The target is a peptidase S24/S26A/S26B/S26C domain-containing protein from Micromonosporaceae.

Target sequence: MTIPADQDPDDELALPEALVGHGTLFALTVRGDSMIGAAIRDGDIVVVRRQQTADSGDIVAALVDGETTVAGYRVRDGRAELVPRNPAYDAIPGEGAEILGKVVSVVRRI

Starting nanobody, numbered sequentially along its chain: QVQLVESGGGLVQAGGSLRLSCAASGFTSDFTIMHWYRQAPGKEREWVAAILDGNGGTHYADSVKGRFTISRDNAKNTVYLQMNSLKPEDTAVYYCNVRLLNRGYGSENYWGQGTQVTVSA

Computed backbone of the complex, before any changes:
């Protein structure tokens, strides 16, 4: 399974389905440190399965106030919220966000 | 090559309406987020609205909710911003932006040249 992340064929990520699962995938580069508590660091590549919903406990890519962000997803008292995995960052109410997909893999080049 | 061209700006009286258009080319509508931003003189560019491709939703800054509506026509590759109940504080250059989620690991985005909206008291 090849993920369309670059127009240069030599720069495409080729990932086995056993690691990333089924579905339509895309990849995002992580910017910043909001997810360091989940071992996702600035510069990592997250592989995202395109979907509109998530379960509590998932890590998602979401659109928040015009920006794409990666955060934990939590449902509490029937209300969804996005929870960064860094105590320096506040939870974000889910009403103002749209899920772009579920993070299914993290890739880091060393 | 990706191109975005805004139109529909102008001078309007407070309480009036304008409809902005952003004609886009050089990409397919899949895996895209289209945005409107605005920048008033002496201020930072601020996000106004976003619309995802497919069955995705629409999103608005608090300052424009209930007054502005973003929409897209995927066959024409065009995004619109219907602006109602305009206020003088809506005066700004309005910019269209597209983010291509499937290029450059989601880092590729493109901007139009902008269109001026001026709302007189």
């Amino acid at each position: 399974m090849t993920i369309p992340a670059d127009q240069d064929p030599d720069d495409e990520l080729a990932l086995p389905e056993a690691l990333v699962g089924h579905g339509t995938l895309f990849a995002l580069t992580v910017r910043g440190d909001s997810m360091i508590g989940a071992a996702i660091r600035d510069g990592d590549i997250v592989v995202v399965r395109r979907q509109q919903t998530a379960d509590s406990g998932d890590i998602v890519a979401a659109l928040v106030d015009g920006e794409t962000t990666v955060a934990g997803y939590r449902v509490r008292d029937g209300r969804a919220e996005l929870v960064p995995r860094n105590p320096a960052y506040d939870a974000i109410p889910g009403e103002g966000a749209e899920i772009l997909g579920k993070v299914v893999s993290v890739v880091r080049r060393i | 090559q990706v191109q975005l061209v805004e139109s529909g700006g102008g001078l309007v009286q407070a309480g009036g309406s304008l409809r902005l258009s952003c004609a886009a080319s050089g990409f397919t509508s899949d895996f895209t987020i289209m945005h409107w931003y605005r920048q008033a003189p002496g201020k930072e560019r601020e996000w106004v609205a976003a619309i995802l491709d497919g069955n995705g939703g629409t999103h608005y800054a608090d300052s424009v909710k209930g007054r502005f509506t973003i929409s897209r026509d995927n066959a024409k590759n065009t995004v619109y911003l219907q602006m109602n109940s305009l206020k003088p504080e809506d005066t700004a250059v309005y910019y269209c932006n597209v983010r291509l989620l499937n290029r450059g690991y989601g880092s590729e985005n493109y901007w139009g040249q902008g269109t001026q909206v001026t709302v007189s008291a």

All structures and binding changes described here were computed predictions, not measurements.

## Mutant 1: position 57

The bottom line on swapping glycine 57 to histidine, in the binder's CDR2 loop, was essentially unchanged predicted binding. Gly57 had hydrogen-bonded to target Glu98 through its backbone. His57 also bonded to Glu98 and rested against it, and binder Asn55 added another bond. Elsewhere, some packing was lost, along with the salt bridge from binder Asp53 to target Arg50. Gains and losses may have cancelled, and the starting design remained the running best.

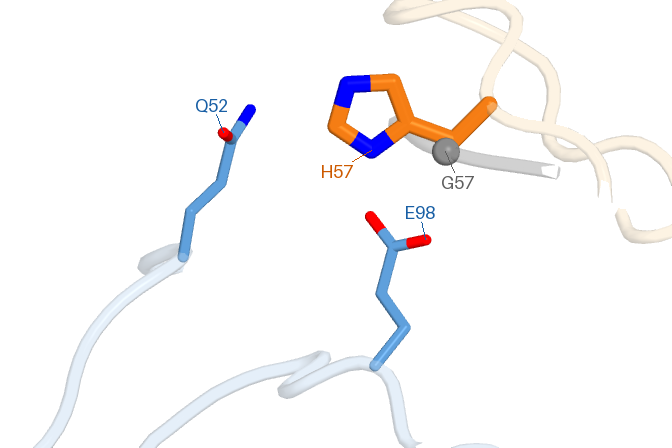
Glycine 57 to histidine beside target Gln52 and Glu98, with the old residue gray, the new one orange and the target's residues blue. Only one of the repeated predictions is pictured each time, with dashes for its possible hydrogen bonds; the text counts only contacts that most of the models share.

## Mutant 2: positions 54 and 101

Given glycine 54 to aspartate in CDR2 and leucine 101 to phenylalanine in CDR3, the mutant was expected to fall short of the running best. Asp54 formed a salt bridge with target Arg50 where glycine had no regular partner, and Phe101 extended leucine's contact with target Phe26 to Leu28. However, the binder shifted, and its Leu52 left target Leu63 and Leu100. That loss may have outweighed two locally attractive contacts. Neither swap was kept.

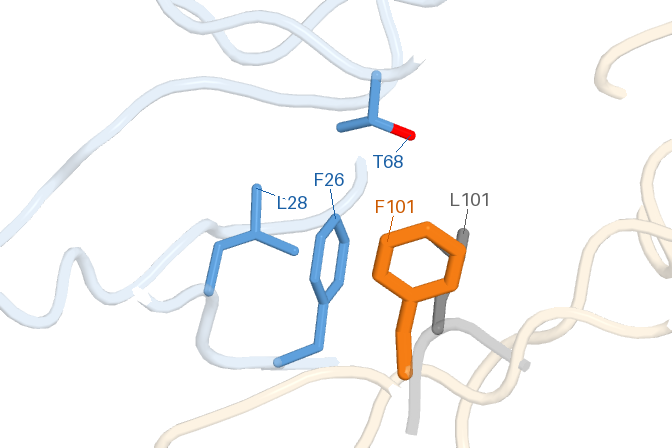
Leucine 101 to phenylalanine near target Phe26, Leu28 and Thr68.

## Mutant 3: positions 31 and 107

With phenylalanine 31 to leucine in CDR1 and serine 107 to arginine in CDR3, the binder was predicted to be far looser than the running best. Phe31 had lain against target Thr24, Phe26 and Arg50, while Ser107 only grazed target Arg31. The mutant could not be placed reliably on the target, so losing the aromatic ring was only one possible explanation.

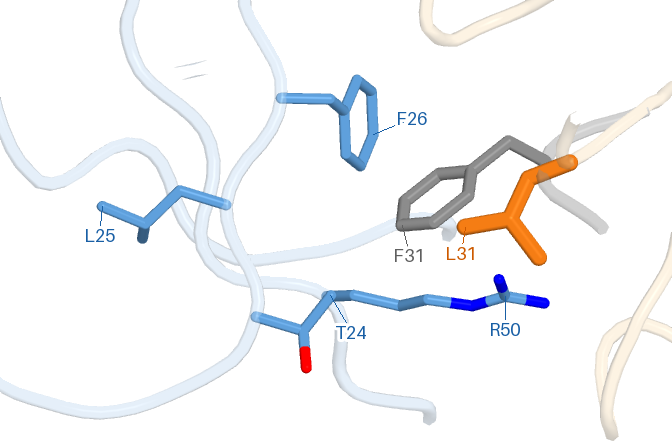
Phenylalanine 31 to leucine, overlaid on the earlier pose near target Thr24, Phe26 and Arg50.

## Mutant 4: positions 52 and 103

Predicted affinity after leucine 52 to isoleucine in CDR2 and arginine 103 to leucine in CDR3 stood above that of the running best. Ile52 retained the contacts with target Leu63, Glu98 and Leu100. Arg103 had merely brushed target Ala5 and Gln7, whereas Leu103 settled against target Leu25 and Phe26 and made a backbone hydrogen bond with Leu13.

The binder moved, its Asn102 gaining a backbone bond with target Ala27 and its Tyr105 leaving Ala27 and Leu28. A nonpolar side chain at 103 plausibly suited this greasy patch, although neither swap was tested alone. Both were carried forward in the new running best.

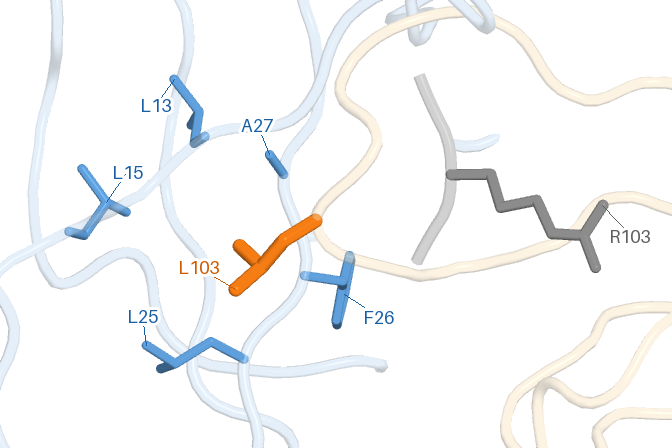
Arginine 103 to leucine near target Leu13, Leu25 and Phe26, with the old binder overlaid on the new pose.

## Mutant 5: position 31

For phenylalanine 31 to leucine alone, the bottom line was much poorer predicted binding. In the running best, Phe31 touched target Phe26, Arg50 and Leu100. Leu31 kept Arg50 and picked up Thr24 but lost both hydrophobic partners. Being nonpolar was apparently not enough here: the site seemed to need the reach and flat face of the ring.

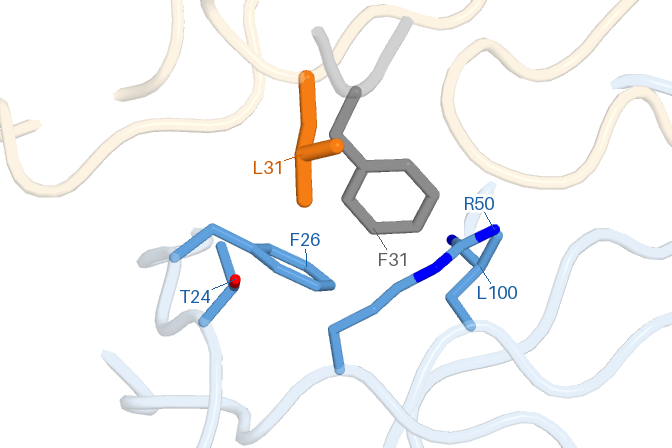
Phenylalanine 31 to leucine among target Thr24, Phe26, Arg50 and Leu100.

## Mutant 6: position 102

Given asparagine 102 to glycine in CDR3, the mutant was expected to bind less well than the running best. The backbone hydrogen bond to target Ala27 disappeared, the binder shifted, and Gly102 only skimmed target Phe26. Glycine has the backbone atoms needed for that bond, so the effect was probably indirect, with extra flexibility letting this version of the loop settle differently.

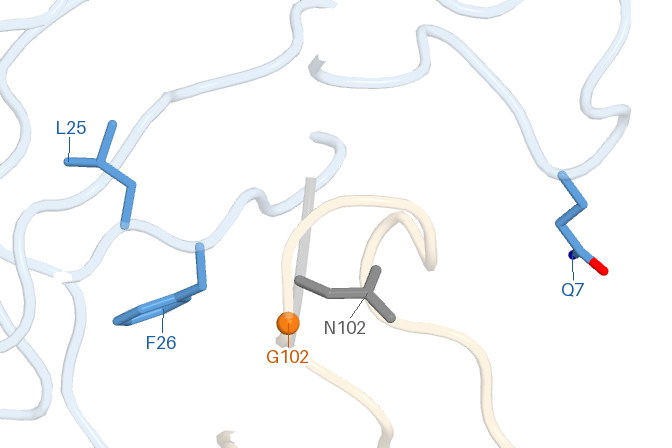
Asparagine 102 to glycine near target Gln7, Leu25 and Phe26.

## Mutant 7: position 106

With glycine 106 to histidine in CDR3, the binder was predicted to be on par with the running best. Gly106 had no lasting contact, while His106 lay against target Ala27, Leu28 and Ile45 and hydrogen-bonded with Thr29. Binder Arg99, however, lost its bond to target Thr68. The contacts did not clearly explain why so much new touching brought no gain, and the swap was not kept.

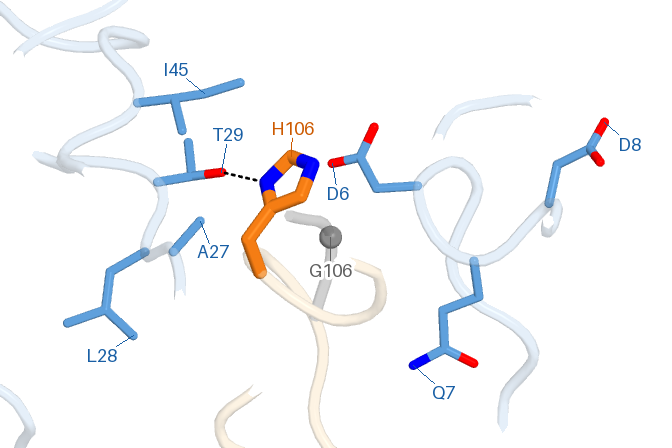
Glycine 106 to histidine beside target Ala27, Leu28, Thr29 and Ile45.

## Mutant 8: positions 103 and 107

Modelled affinity after leucine 103 to phenylalanine and serine 107 to aspartate stood far below that of the running best. Leu103 had fitted against target Leu25 and Phe26, and Ser107 had no consistent partner. No dependable arrangement emerged for the mutant. The ring may have been too bulky, or the new negative charge unwelcome near the target's acidic N-terminal stretch.

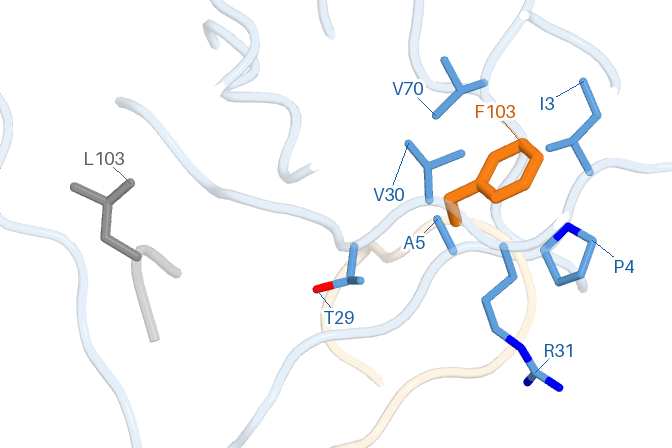
Leucine 103 to phenylalanine, overlaid on the earlier pose with target Ile3, Pro4, Val30 and Arg31.

## Mutant 9: positions 101, 102, 105 and 107

The bottom line on leucine 101 to phenylalanine, asparagine 102 to glycine, tyrosine 105 to threonine and serine 107 to arginine was far poorer predicted binding. These swaps altered CDR3 residues that had contacted target Phe26, Ala27 and, through Tyr105, Asp11 and Ile45. The short threonine might have lacked tyrosine's reach, but the complex was too uncertain to assign blame.

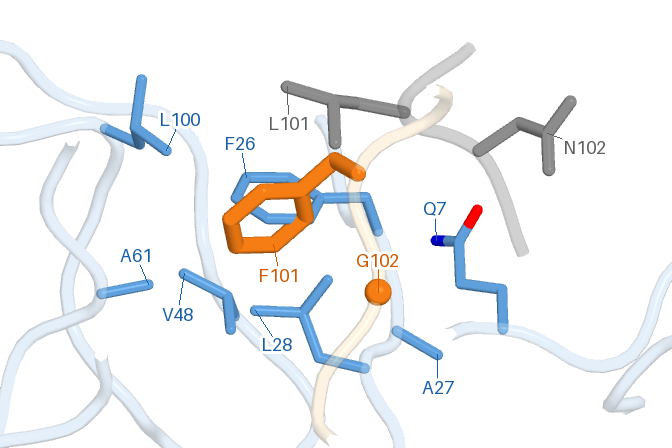
Leucine 101 to phenylalanine and asparagine 102 to glycine, overlaid on the earlier pose near target Phe26, Ala27 and Leu28.

## Mutant 10: positions 31, 101, 104 and 106

Given phenylalanine 31 to tryptophan, leucine 101 to glutamine, glycine 104 to tyrosine and glycine 106 to aspartate, the mutant was expected to fall far short of the running best. Phe31 and Leu101 had both leaned on target Phe26, while the glycines made little or no contact. Enlarging one hydrophobic residue and making the other polar may have spoiled that cluster, though no trustworthy structure showed it.

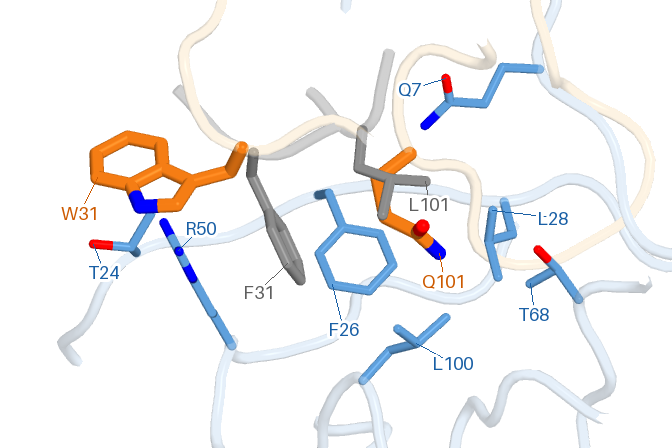
Phenylalanine 31 to tryptophan and leucine 101 to glutamine, overlaid on the earlier pose near target Phe26, Leu28 and Arg50.

## Mutant 11: positions 101 and 107

With leucine 101 to glutamate and serine 107 to phenylalanine, the binder was predicted to be much looser than the running best. Its placement was unresolved. Replacing leucine beside target Phe26 with a carboxylate would probably be costly, since charged groups resist losing their water, but the new ring at the previously unengaged position 107 could also have interfered.

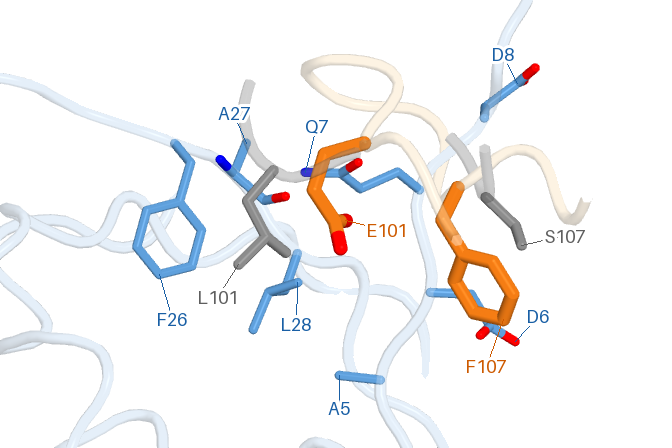
Leucine 101 to glutamate and serine 107 to phenylalanine, overlaid on the earlier pose near target Gln7, Phe26 and Leu28.

## Mutant 12: position 102

Computed affinity after asparagine 102 to glutamine stood far below that of the running best. Gln102 lost the backbone bond to target Ala27 and made only glancing contact with Leu25, Phe26 and Ala27. Glutamine carries the same amide on a chain one carbon longer, and that length may have been enough to keep the two backbones from pairing.

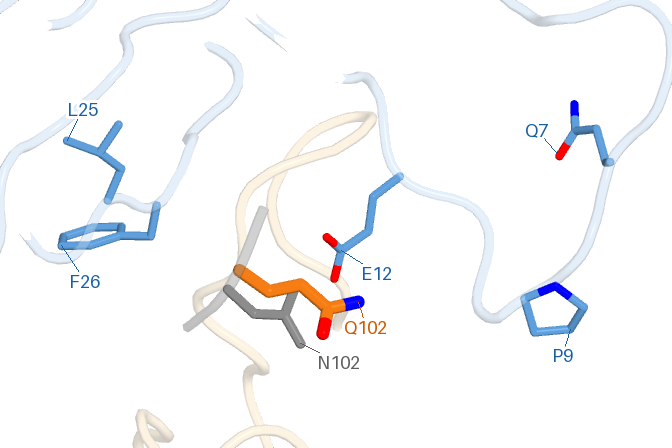
Asparagine 102 to glutamine near target Glu12, Leu25 and Phe26.

## Mutant 13: positions 31, 59, 104 and 107

For phenylalanine 31 to serine, histidine 59 to asparagine, glycine 104 to lysine and serine 107 to phenylalanine, the bottom line was a large drop in predicted binding. Besides the Phe31 ring, the binder gave up CDR2's His59, which had covered target Leu63 and hydrogen-bonded to Glu98. Shrinking engaged residues while enlarging peripheral ones offered several possible causes, and there was no credible complex to separate them.

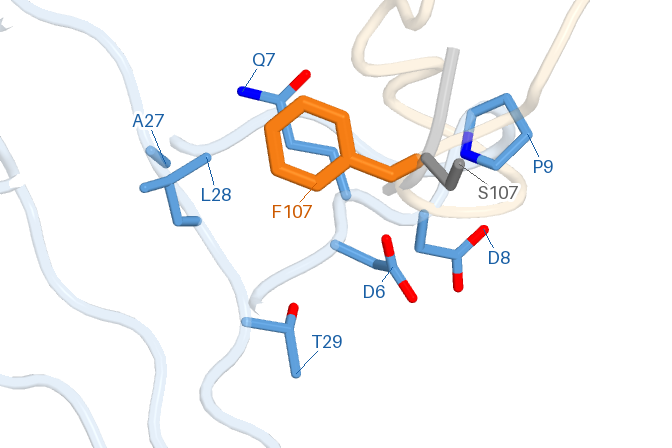
Serine 107 to phenylalanine, overlaid on the earlier pose near target Gln7, Asp8 and Leu28.

## Mutant 14: positions 99 and 107

Given arginine 99 to tyrosine and serine 107 to asparagine, both in CDR3, the mutant was expected to bind far less well than the running best. Arg99 had hydrogen-bonded to target Thr68, and the new contacts could not be established. Mutant 7 had lost that bond without a net cost, so the bond alone was an incomplete explanation.

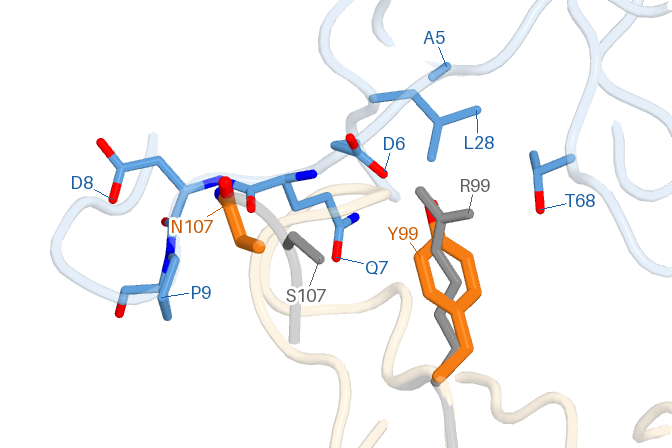
Arginine 99 to tyrosine and serine 107 to asparagine, overlaid on the earlier pose near target Gln7, Leu28 and Thr68.

## Mutant 15: positions 53 and 99

With aspartate 53 to tryptophan in CDR2 and arginine 99 to phenylalanine, the binder was predicted to be far looser than the running best. Asp53 had only lightly touched target Arg50, and phenylalanine's side chain could not hydrogen-bond to target Thr68. Rigid aromatic rings may have fitted poorly in place of these charged residues, but the mutant's position was too uncertain to tell.

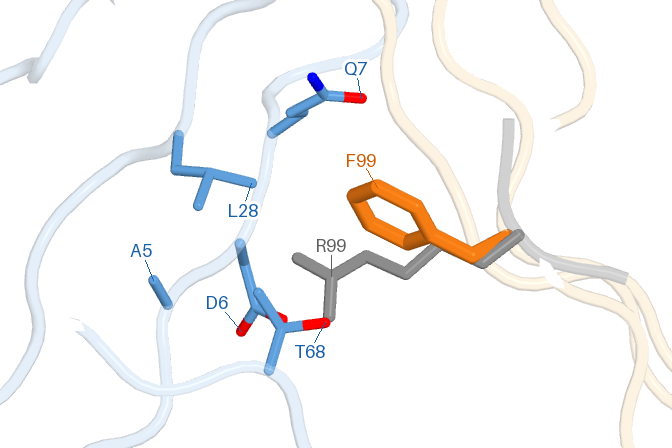
Arginine 99 to phenylalanine, overlaid on the earlier pose near target Asp6, Leu28 and Thr68.

## Mutant 16: position 101

Predicted affinity after leucine 101 to phenylalanine alone stood above that of the running best. Phe101 kept target Phe26 and also reached Leu28, while binder Asp30 gained contact with target Thr24. Alternate residues on a strand point the same way, so the larger ring probably bridged a continuous hydrophobic surface. The swap was carried forward. Its presence in mutants 2 and 9 suggested that its benefit depended on the surrounding sequence.

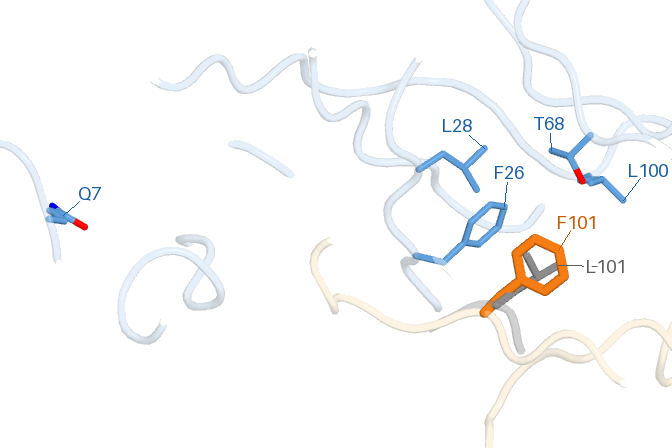
Leucine 101 to phenylalanine beside target Phe26, Leu28 and Leu100.

## Mutant 17: positions 54, 57, 102 and 109

The bottom line on glycine 54 to aspartate, glycine 57 to serine, asparagine 102 to glycine and asparagine 109 to serine was improved predicted binding. Asp54 added a salt bridge to target Arg50, Ser57 maintained a hydrogen bond to target Glu98, and binder Asn55 gained one to Glu98. Unlike in mutant 6, Gly102 preserved the backbone bond to target Ala27, perhaps because neighbouring Phe101 steadied the loop. Position 109 in CDR3 had no persistent contact before or after. The richer polar network may have helped, but no single swap could be credited, and all four were kept.

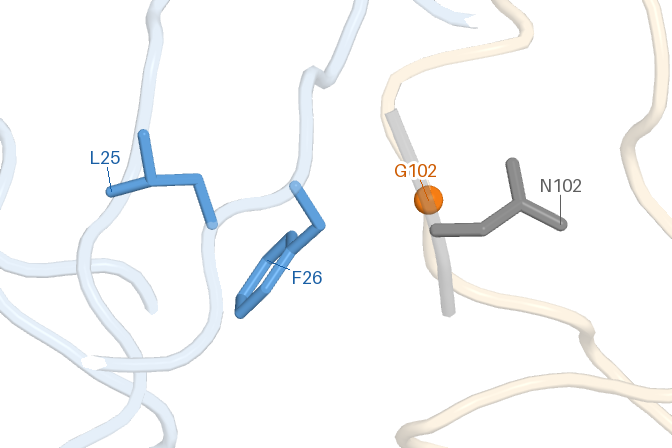
Asparagine 102 to glycine beside target Leu25 and Phe26.

## What the predictions favored

Mutant 17 was the overall best, predicted to bind far better than the start and with a confidently modelled interface. It combined the swaps of mutants 4, 16 and 17.

Final sequence: QVQLVESGGGLVQAGGSLRLSCAASGFTSDFTIMHWYRQAPGKEREWVAAIIDDNGSTHYADSVKGRFTISRDNAKNTVYLQMNSLKPEDTAVYYCNVRLFGLGYGSESYWGQGTQVTVSA

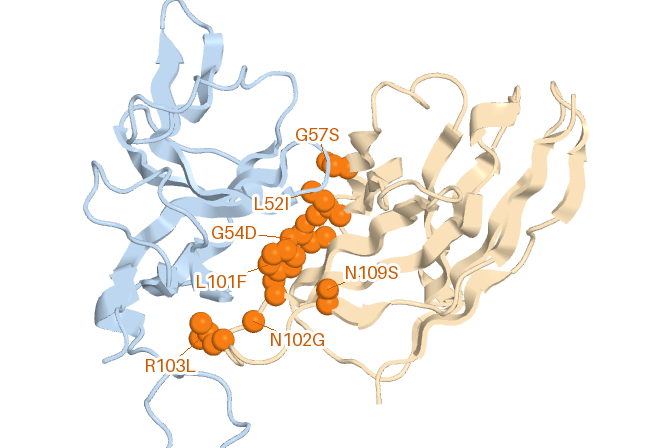
The final complex, with the target pale blue, the binder pale orange and side chains that differ from the start as orange spheres.

The predictions favored hydrophobic cover around target Phe26, supplied by binder Phe31, Phe101 and Leu103, together with backbone bonds from binder positions 102 and 103 to target Ala27 and Leu13. Binder Ile33 and Tyr105 extended the packing to target Leu63, Leu100 and Ile45, while binder His35 and Trp47 rested on the target loop at Gly66. In CDR2, the preferred design placed an acid at 54 opposite target Arg50, and surrounded target Glu98 with Ile52 and the hydrogen-bonding Asn55, Ser57 and His59.

The clearest things to avoid were leucine at binder position 31 and glutamine at 102, and glycine at 102 was tolerated only where the backbone bond survived. The predictions also disfavored mutants that made position 101 polar or replaced Arg99 or Ser107, though those swaps were only ever seen alongside others.